A binder for this site on bacterial NIF3 1 has to match two kinds of chemistry, since charged side chains that need polar partners lie among aliphatic and aromatic groups that favor burial. All contacts and outcomes below come from structure prediction and may differ from what happens in real binding.

Target sequence: MYKLNFFVPLEDKESVKEALFSIGVGRYEKYESCSFETLGAGQFKPIKDANPYIGKVNKLEKVQEYKVEMICSDELIKEAIKVLKESHPYEEVAYEVFKMEEF

Starting antibody Fv: VH: QVQLQQPGAELVKPGASVKLSCKASGYLTEEDQMNWVKQRPGQGLEWIGNITAVLEITNYNEKFKRKATLTVDTSSSTAYMQLSSLTSDDSAVYYCVRVILTSTSLYYWGQGTLVTVSA VL: DIVMTQAAPSVSVTPGESVSISCRSSKSLTRGNGSAYLYWFLQRPGQSPQLLIYRVSNRFSGVPDRFSGSGSGTAFTLRISRVEAEDVGVYYCLQKNQLTSTFGAGTKLELK

The predicted pose of the binder on its target:
């Protein structure tokens, strides 16, 4: 079982979530469409040799975005990452994958 | 229906500052981003900057980052733009624009405030 | 910053006919999911701008179906069929991203 976290603009949050739910991400026992989301201030500073789609080299930028967290089965994680990248507005998607321990 | 209320006009002297208000109907939420737009007489639209209502994250057009300061008071549902060191080039209509950050990203415009800078 | 270009400062059209207004960006606006944050506004004489088209091709509520938007990458078009007198005004394209927004210079629609 994996925990998939990704960062998404407010305007695209629901469409990306739906794309992931539609392939079975966010299913746990008798529940589906499971997620948790947190509003936050993302920040970044593009450095020399970056070619950023948004922002400027050497300027600290802040964006309002959601961190969305979902549980994902081992069998789906590779497909989930593919769907995330295809549905997300950015070419370089910020996401994290964690292996969950069972006790 | 979303409505924005702006003062109709402001007459100011060169070198002074002015603080323009924009009162939104209802409550501002995390989906609200208040934008400001300049239009000189007979000219096109220039985006000045925006501010998110809840986290108050600001972004400015580089042309205006030393001219304009954006704030928001969510308790009164009012956005503000302060323009400093006014010159005749600052004489324009200034629109506030409420942008709802959802999948539709709808834009609602105020009627504008005419700022006249004269000696 | 992204530069938005509306090459025609004005267009003239006979009432009842169709017209297209072009908008080009200095960088591709189309991203990983195929969408773009490209908008069209109409400013009628003496009025505030109003939203016509959001996200390239979607008509805002109450906008007649004779308005349509299209395009991808760096090239976008607003088409107005069966032009009416109420369509007179200045049309602006706008692009946005998470940080900034940029308007085109506008295209004035006039009746012949």
């Amino acid at each position: 079982m994996y925990k998939l976290n990704f960062f998404v603009p407010l305007e695209d949050k629901e469409s990306v979530k739906e794309a992931l739910f539609s392939i079975g991400v966010g299913r746990y026992e008798k529940y589906e469409s499971c997620s948790f989301e947190t509003l936050g201030a993302g920040q970044f500073k593009p450095i020399k040799d970056a070619n950023p789609y948004i922002g400027k080299v050497n300027k600290l930028e802040k964006v309002q975005e959601y961190k969305v967290e979902m549980i994902c089965s081992d069998e789906l994680i590779k497909e989930a990452i593919k769907v995330l990248k295809e549905s997300h507005p950015y070419e370089e998607v910020a996401y994290e994958v964690f292996k969950m321990e069972e006790f | 229906q979303v409505q924005l209320q702006q003062p109709g006009a402001e007459l100011v002297k060169p070198g002074a500052s002015v603080k323009l208000s924009c009162k939104a109907s209802g409550y501002l939420t995390e989906e609200d981003q208040m934008n400001w737009v300049k239009q000189r007489p007979g000219q096109g639209l220039e985006w000045i900057g925006n501010i998110t209502a809840v986290l108050e994250i600001t972004n400015y057009n580089e042309k205006f980052k030393r001219k304009a300061t954006l704030t928001v008071d969510t308790s009164s549902s009012t956005a503000y733009m302060q323009l400093s060191s006014l010159t005749s080039d600052d004489s324009a209509v200034y629109y506030c624009v409420r942008v709802i950050l959802t999948s539709t990203s709808l834009y609602y415009w105020g009627q504008g405030t005419l700022v006249t800078v004269s000696a | 910053d992204i530069v938005m270009t509306q090459a025609a400062p004005s267009v003239s059209v006979t009432p009842g006919e169709s017209v297209s207004i072009s908008c080009r960006s200095s960088k591709s606006l189309t991203r990983g999911n195929g969408s773009a944050y490209l908008y069209w506004f109409l400013q009628r004489p003496g009025q505030s701008p109003q939203l016509l088209i959001y996200r390239v091709s979607n008509r805002f509520s109450g906008v007649p179906d004779r308005f349509s938007g299209s395009g991808s990458g760096t090239a976008f078009t607003l088409r107005i069929s069966r032009v009416e007198a109420e369509d007179v005004g200045v049309y602006y394209c706008l692009q946005k991203n998470q940080l900034t927004s940029t308007f085109g210079a506008g295209t004035k629609l006039e009746l012949k």

H: and L: mark the antibody's heavy and light chains, each numbered sequentially, and target residues have no prefix. At the start, CDR-H1 and CDR-H2 lay against the strands bearing L39 and Q64, CDR-H3 met L10 and E11, and the light chain spanned D12, I54 and the P89 loop.

## Mutant 1

H:S103→N with L:R31→I left predicted binding about the same as the starting design's. In CDR-H3, H:N103 formed a backbone hydrogen bond with E11, which serine had only grazed. In CDR-L1, isoleucine kept the packing on P89 and added Y53. Losses may have offset these gains, as H:S105 released E11 and L:Q98 lost its hydrogen bond to the Q64 backbone.

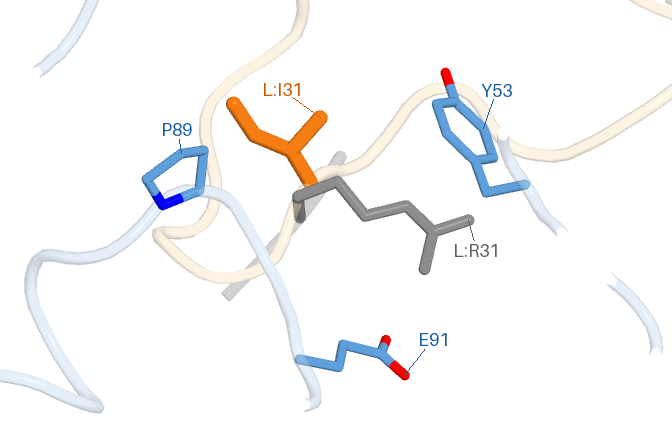
L:R31→I near Y53, P89 and E91, with the old side chain gray, the new one orange and target residues blue. The close-ups each come from a single predicted structure, whose polar contacts are dashed; only those that persist from model to model count as bonds in the text.

## Mutant 2

H:L55→W with L:G32→S had a neutral predicted effect. Tryptophan in CDR-H2 covered the same L39, G40, A41 and Q64 as leucine, so its bulk reached no new partner. L:S32 added hydrogen bonds to the backbone of H88, P89 and Y90 and packed against E91, but neighboring L:N33 lost its backbone bond to H88.

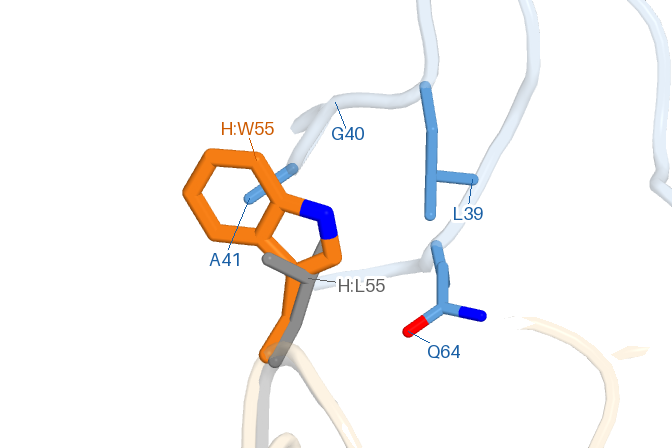
H:L55→W beside L39, G40, A41 and Q64.

## Mutant 3

H:T102→H with H:S103→I gave a poorer predicted binder. Both CDR-H3 positions merely brushed E11 before and after, so the contacts did not explain the decline.

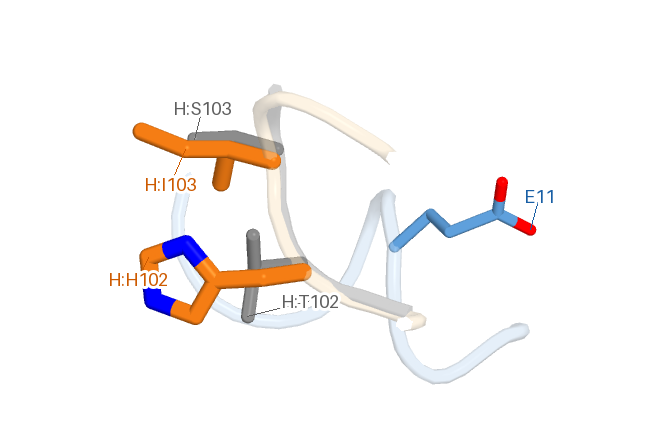
H:T102→H and H:S103→I near E11.

## Mutant 4

With H:L55→I and L:R31→L, the modelled interface was about as good as before. The β-branched H:I55 kept L39, G40 and Q64 but missed A41, while L:L31 packed on P89 as arginine had. That proline contact apparently needed no positive charge.

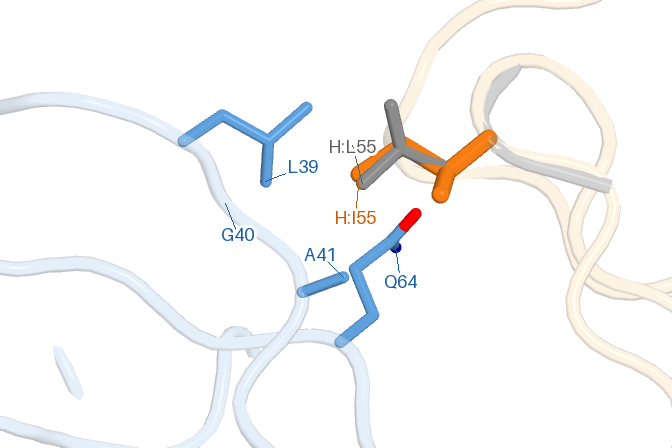
H:L55→I beside L39, G40, A41 and Q64.

## Mutant 5

H:T102→D with L:S28→G made little difference to predicted binding. The aspartate only skirted L10 and E11, perhaps too distantly for much repulsion, and glycine gave up a marginal contact with Y53. H:S105 again released E11 without an evident net cost.

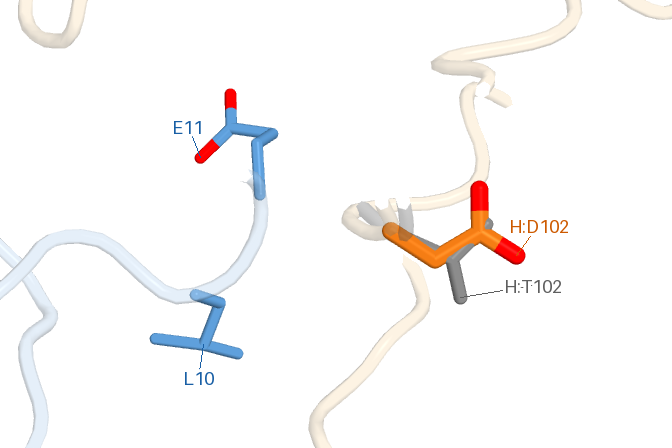
H:T102→D near L10 and E11.

## Mutant 6

H:I57→L with L:G32→Q was predicted to bind more tightly and replaced the starting design as the best design so far. H:L57 packed along K62, V63 and Q64, where isoleucine had met A41, K62 and Q64. L:Q32 retained glycine's backbone hydrogen bond with P89 and supplied a side chain that lay against Y90 and E91.

The added packing plausibly outweighed the hydrogen bonds lost between H:T52 and Q64 and between L:N33 and H88. Neither mutation could be credited alone, and both were carried forward.

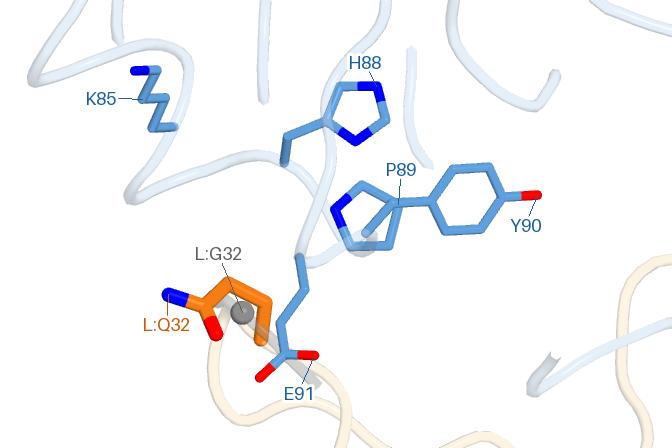
L:G32→Q beside K85, H88, P89, Y90 and E91.

## Mutant 7

The predicted effect of H:E31→A with L:N33→D was negative. H:31 scarcely reached L10 in either form. L:N33 had hydrogen-bonded to the S87 backbone and packed on S87, H88 and P89, whereas aspartate kept only P89 and brought its charge close to D12. Repulsion and loss of the amide donor were the likelier causes.

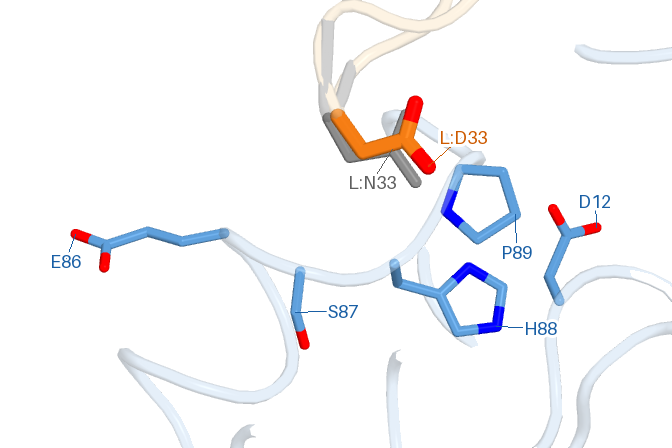
L:N33→D near D12, S87, H88 and P89.

## Mutant 8

L:Y37→R with L:Y39→W left the design about as likely to bind, by the model. L:Y37 had packed on E11 and hydrogen-bonded to D12. Arginine exchanged these contacts for a salt bridge with E11, which L:R55 also gained, while L:W39 made no lasting target contact. Ion pairs must pay for shedding water, which may explain the even trade.

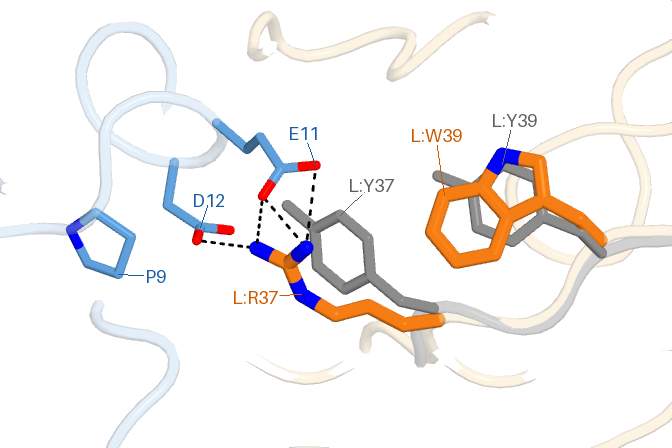
L:Y37→R and L:Y39→W near P9, E11 and D12.

## Mutant 9

L:K27→L with L:Y39→W also had little predicted effect. L:27 stayed off the target, and tryptophan again lost tyrosine's faint contact with E11. Nearby, L:R31 traded a salt bridge with D12 for hydrogen bonding and packing with Y53, and L:Y37 stopped packing on E11.

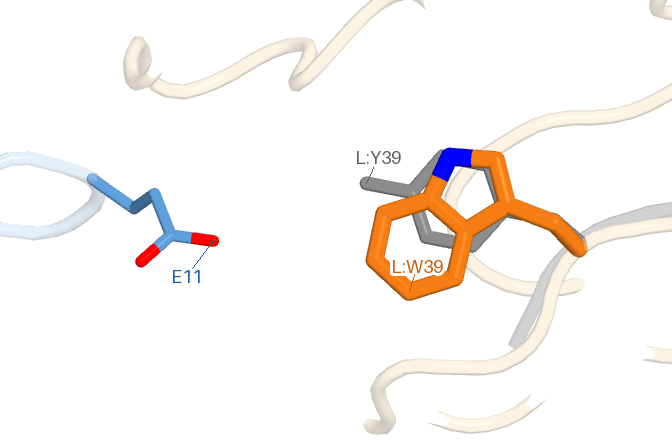
L:Y39→W near E11.

## Mutant 10

H:L101→K with L:S28→D was predicted to bind more weakly. Lysine packed on L10 and E11 as leucine had, but formed no salt bridge, so it may have placed an uncompensated charge against L10. L:D28 lost serine's slight contact with Y53. Glycine had lost it too without evident harm, although a cost from the new carboxylate remained possible.

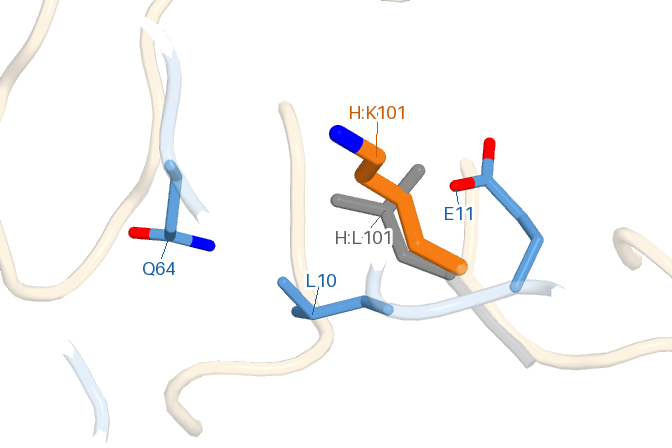
H:L101→K beside L10, E11 and Q64.

## Mutant 11

After H:V54→E and L:T100→Q, predicted binding was essentially unchanged. The longer glutamate packed on L39, which valine had hardly reached, but H:E30 left that residue, so one contact seemed to replace another. L:100 made no stable target contact in either form.

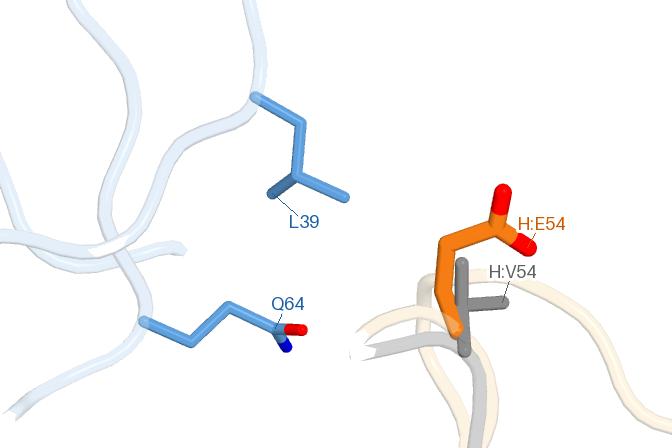
H:V54→E near L39 and Q64.

## Mutant 12

With L:Q32→N and L:Q98→Y, the modelled interface improved, and this mutant became the best design so far. The shorter amide at L:32 kept the P89 backbone bond and the Y90 and E91 packing, while adding packing on P89 and hydrogen bonds to the K85 and H88 backbone.

In CDR-L3, L:Q98 had packed on P9 and I54. Tyrosine extended this to E11, P89 and Y90 and hydrogen-bonded to D12, its ring and hydroxyl apparently suiting a surface that was both nonpolar and acidic. Elsewhere, H:S103 replaced H:S105 as a partner of E11, and L:R31 moved from D12 to Y53. Both mutations were retained, with their separate contributions unresolved.

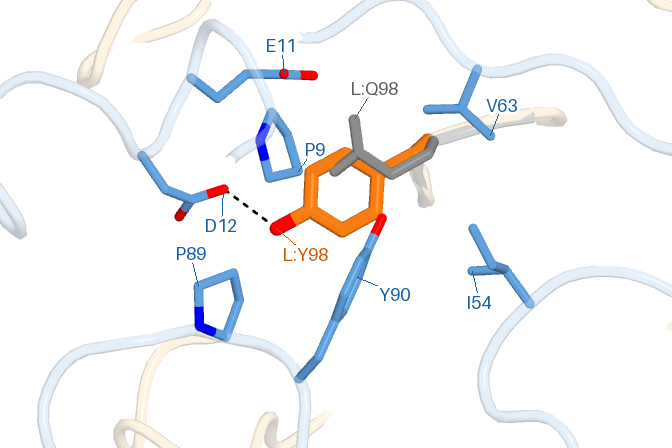
L:Q98→Y among P9, E11, D12, I54, P89 and Y90.

## Mutant 13

H:L55→I with L:L99→V made the design less likely to bind, by the model. H:I55 again missed A41, and H:L57 left it as well. L:L99 had spanned I54, E61 and V63, but the shorter valine reached only I54, which L:N97 released. Because H:L55→I had been tolerated in mutant 4, on a different background, valine was the stronger suspect.

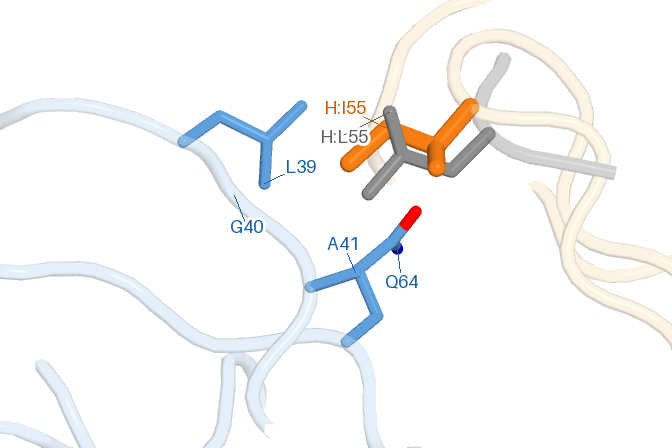
H:L55→I beside L39, G40, A41 and Q64.

## Mutant 14

L:L29→Q with L:Y98→G caused the modelled interface to deteriorate. L:29 stayed at the fringe of Y53. Glycine at L:98 gave up the tyrosine's broad packing and its hydrogen bond to D12, and only grazed I54 and V63. This supported a real role for the tyrosine, although it was not changed alone.

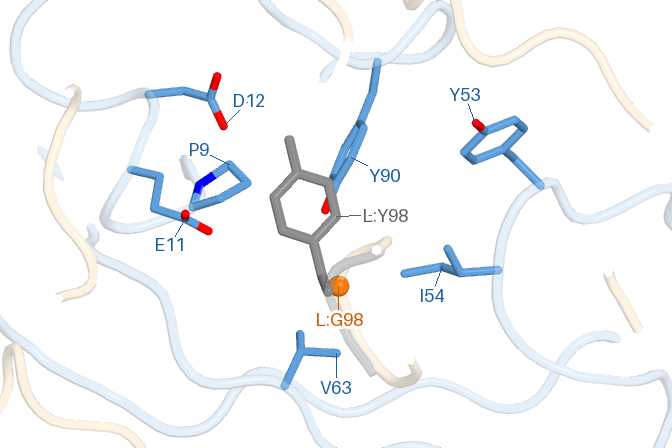
L:Y98→G among P9, E11, D12, I54 and Y90.

## Mutant 15

H:T52→I with H:T102→P gave a much poorer predicted binder. H:I52 still packed on Q64, but H:L55 lost A41 and H:L57 lost Q64. Proline removed a faint contact with E11, and adjacent H:S103 lost its backbone bond to that residue. Isoleucine may have displaced CDR-H2, proline may have distorted CDR-H3, or both.

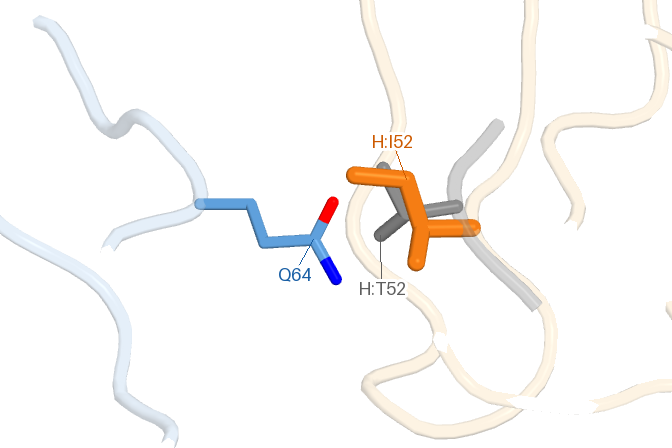
H:T52→I beside Q64.

## The resulting design

Mutant 12 was the best overall, a better predicted binder than the start, with a confidently modelled interface. Its net mutations were H:I57→L, L:G32→N and L:Q98→Y.

Final Fv: VH: QVQLQQPGAELVKPGASVKLSCKASGYLTEEDQMNWVKQRPGQGLEWIGNITAVLELTNYNEKFKRKATLTVDTSSSTAYMQLSSLTSDDSAVYYCVRVILTSTSLYYWGQGTLVTVSA VL: DIVMTQAAPSVSVTPGESVSISCRSSKSLTRNNGSAYLYWFLQRPGQSPQLLIYRVSNRFSGVPDRFSGSGSGTAFTLRISRVEAEDVGVYYCLQKNYLTSTFGAGTKLELK

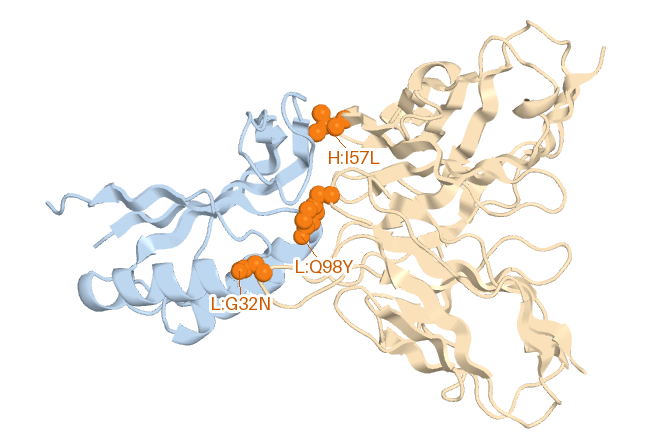
The final complex, with the target pale blue, the binder pale orange and side chains that differ from the start as orange spheres.

## What the predictions favored

On the strands, the predictions favored hydrophobic side chains at H:55 and H:57, with H:T52 against Q64 and H:E30 hydrogen-bonded to Q64 and Y66. Leucine suited H:101 beside L10 and L:99 across I54, E61 and V63. Around P89, neutral amides at L:32 and L:33 engaged the target backbone, while tyrosine at L:98 linked that loop to P9 and D12. L:K96 and L:Y37 supplied partners for E11 and D12, and L:D1 paired with K56.

Because mutations came in pairs, the warnings remained inferences. The predictions argued against an acid at L:33, lysine at H:101, smaller side chains at L:98 or L:99, bulkier residues at H:102 and H:103 together, and especially isoleucine at H:52 combined with proline at H:102.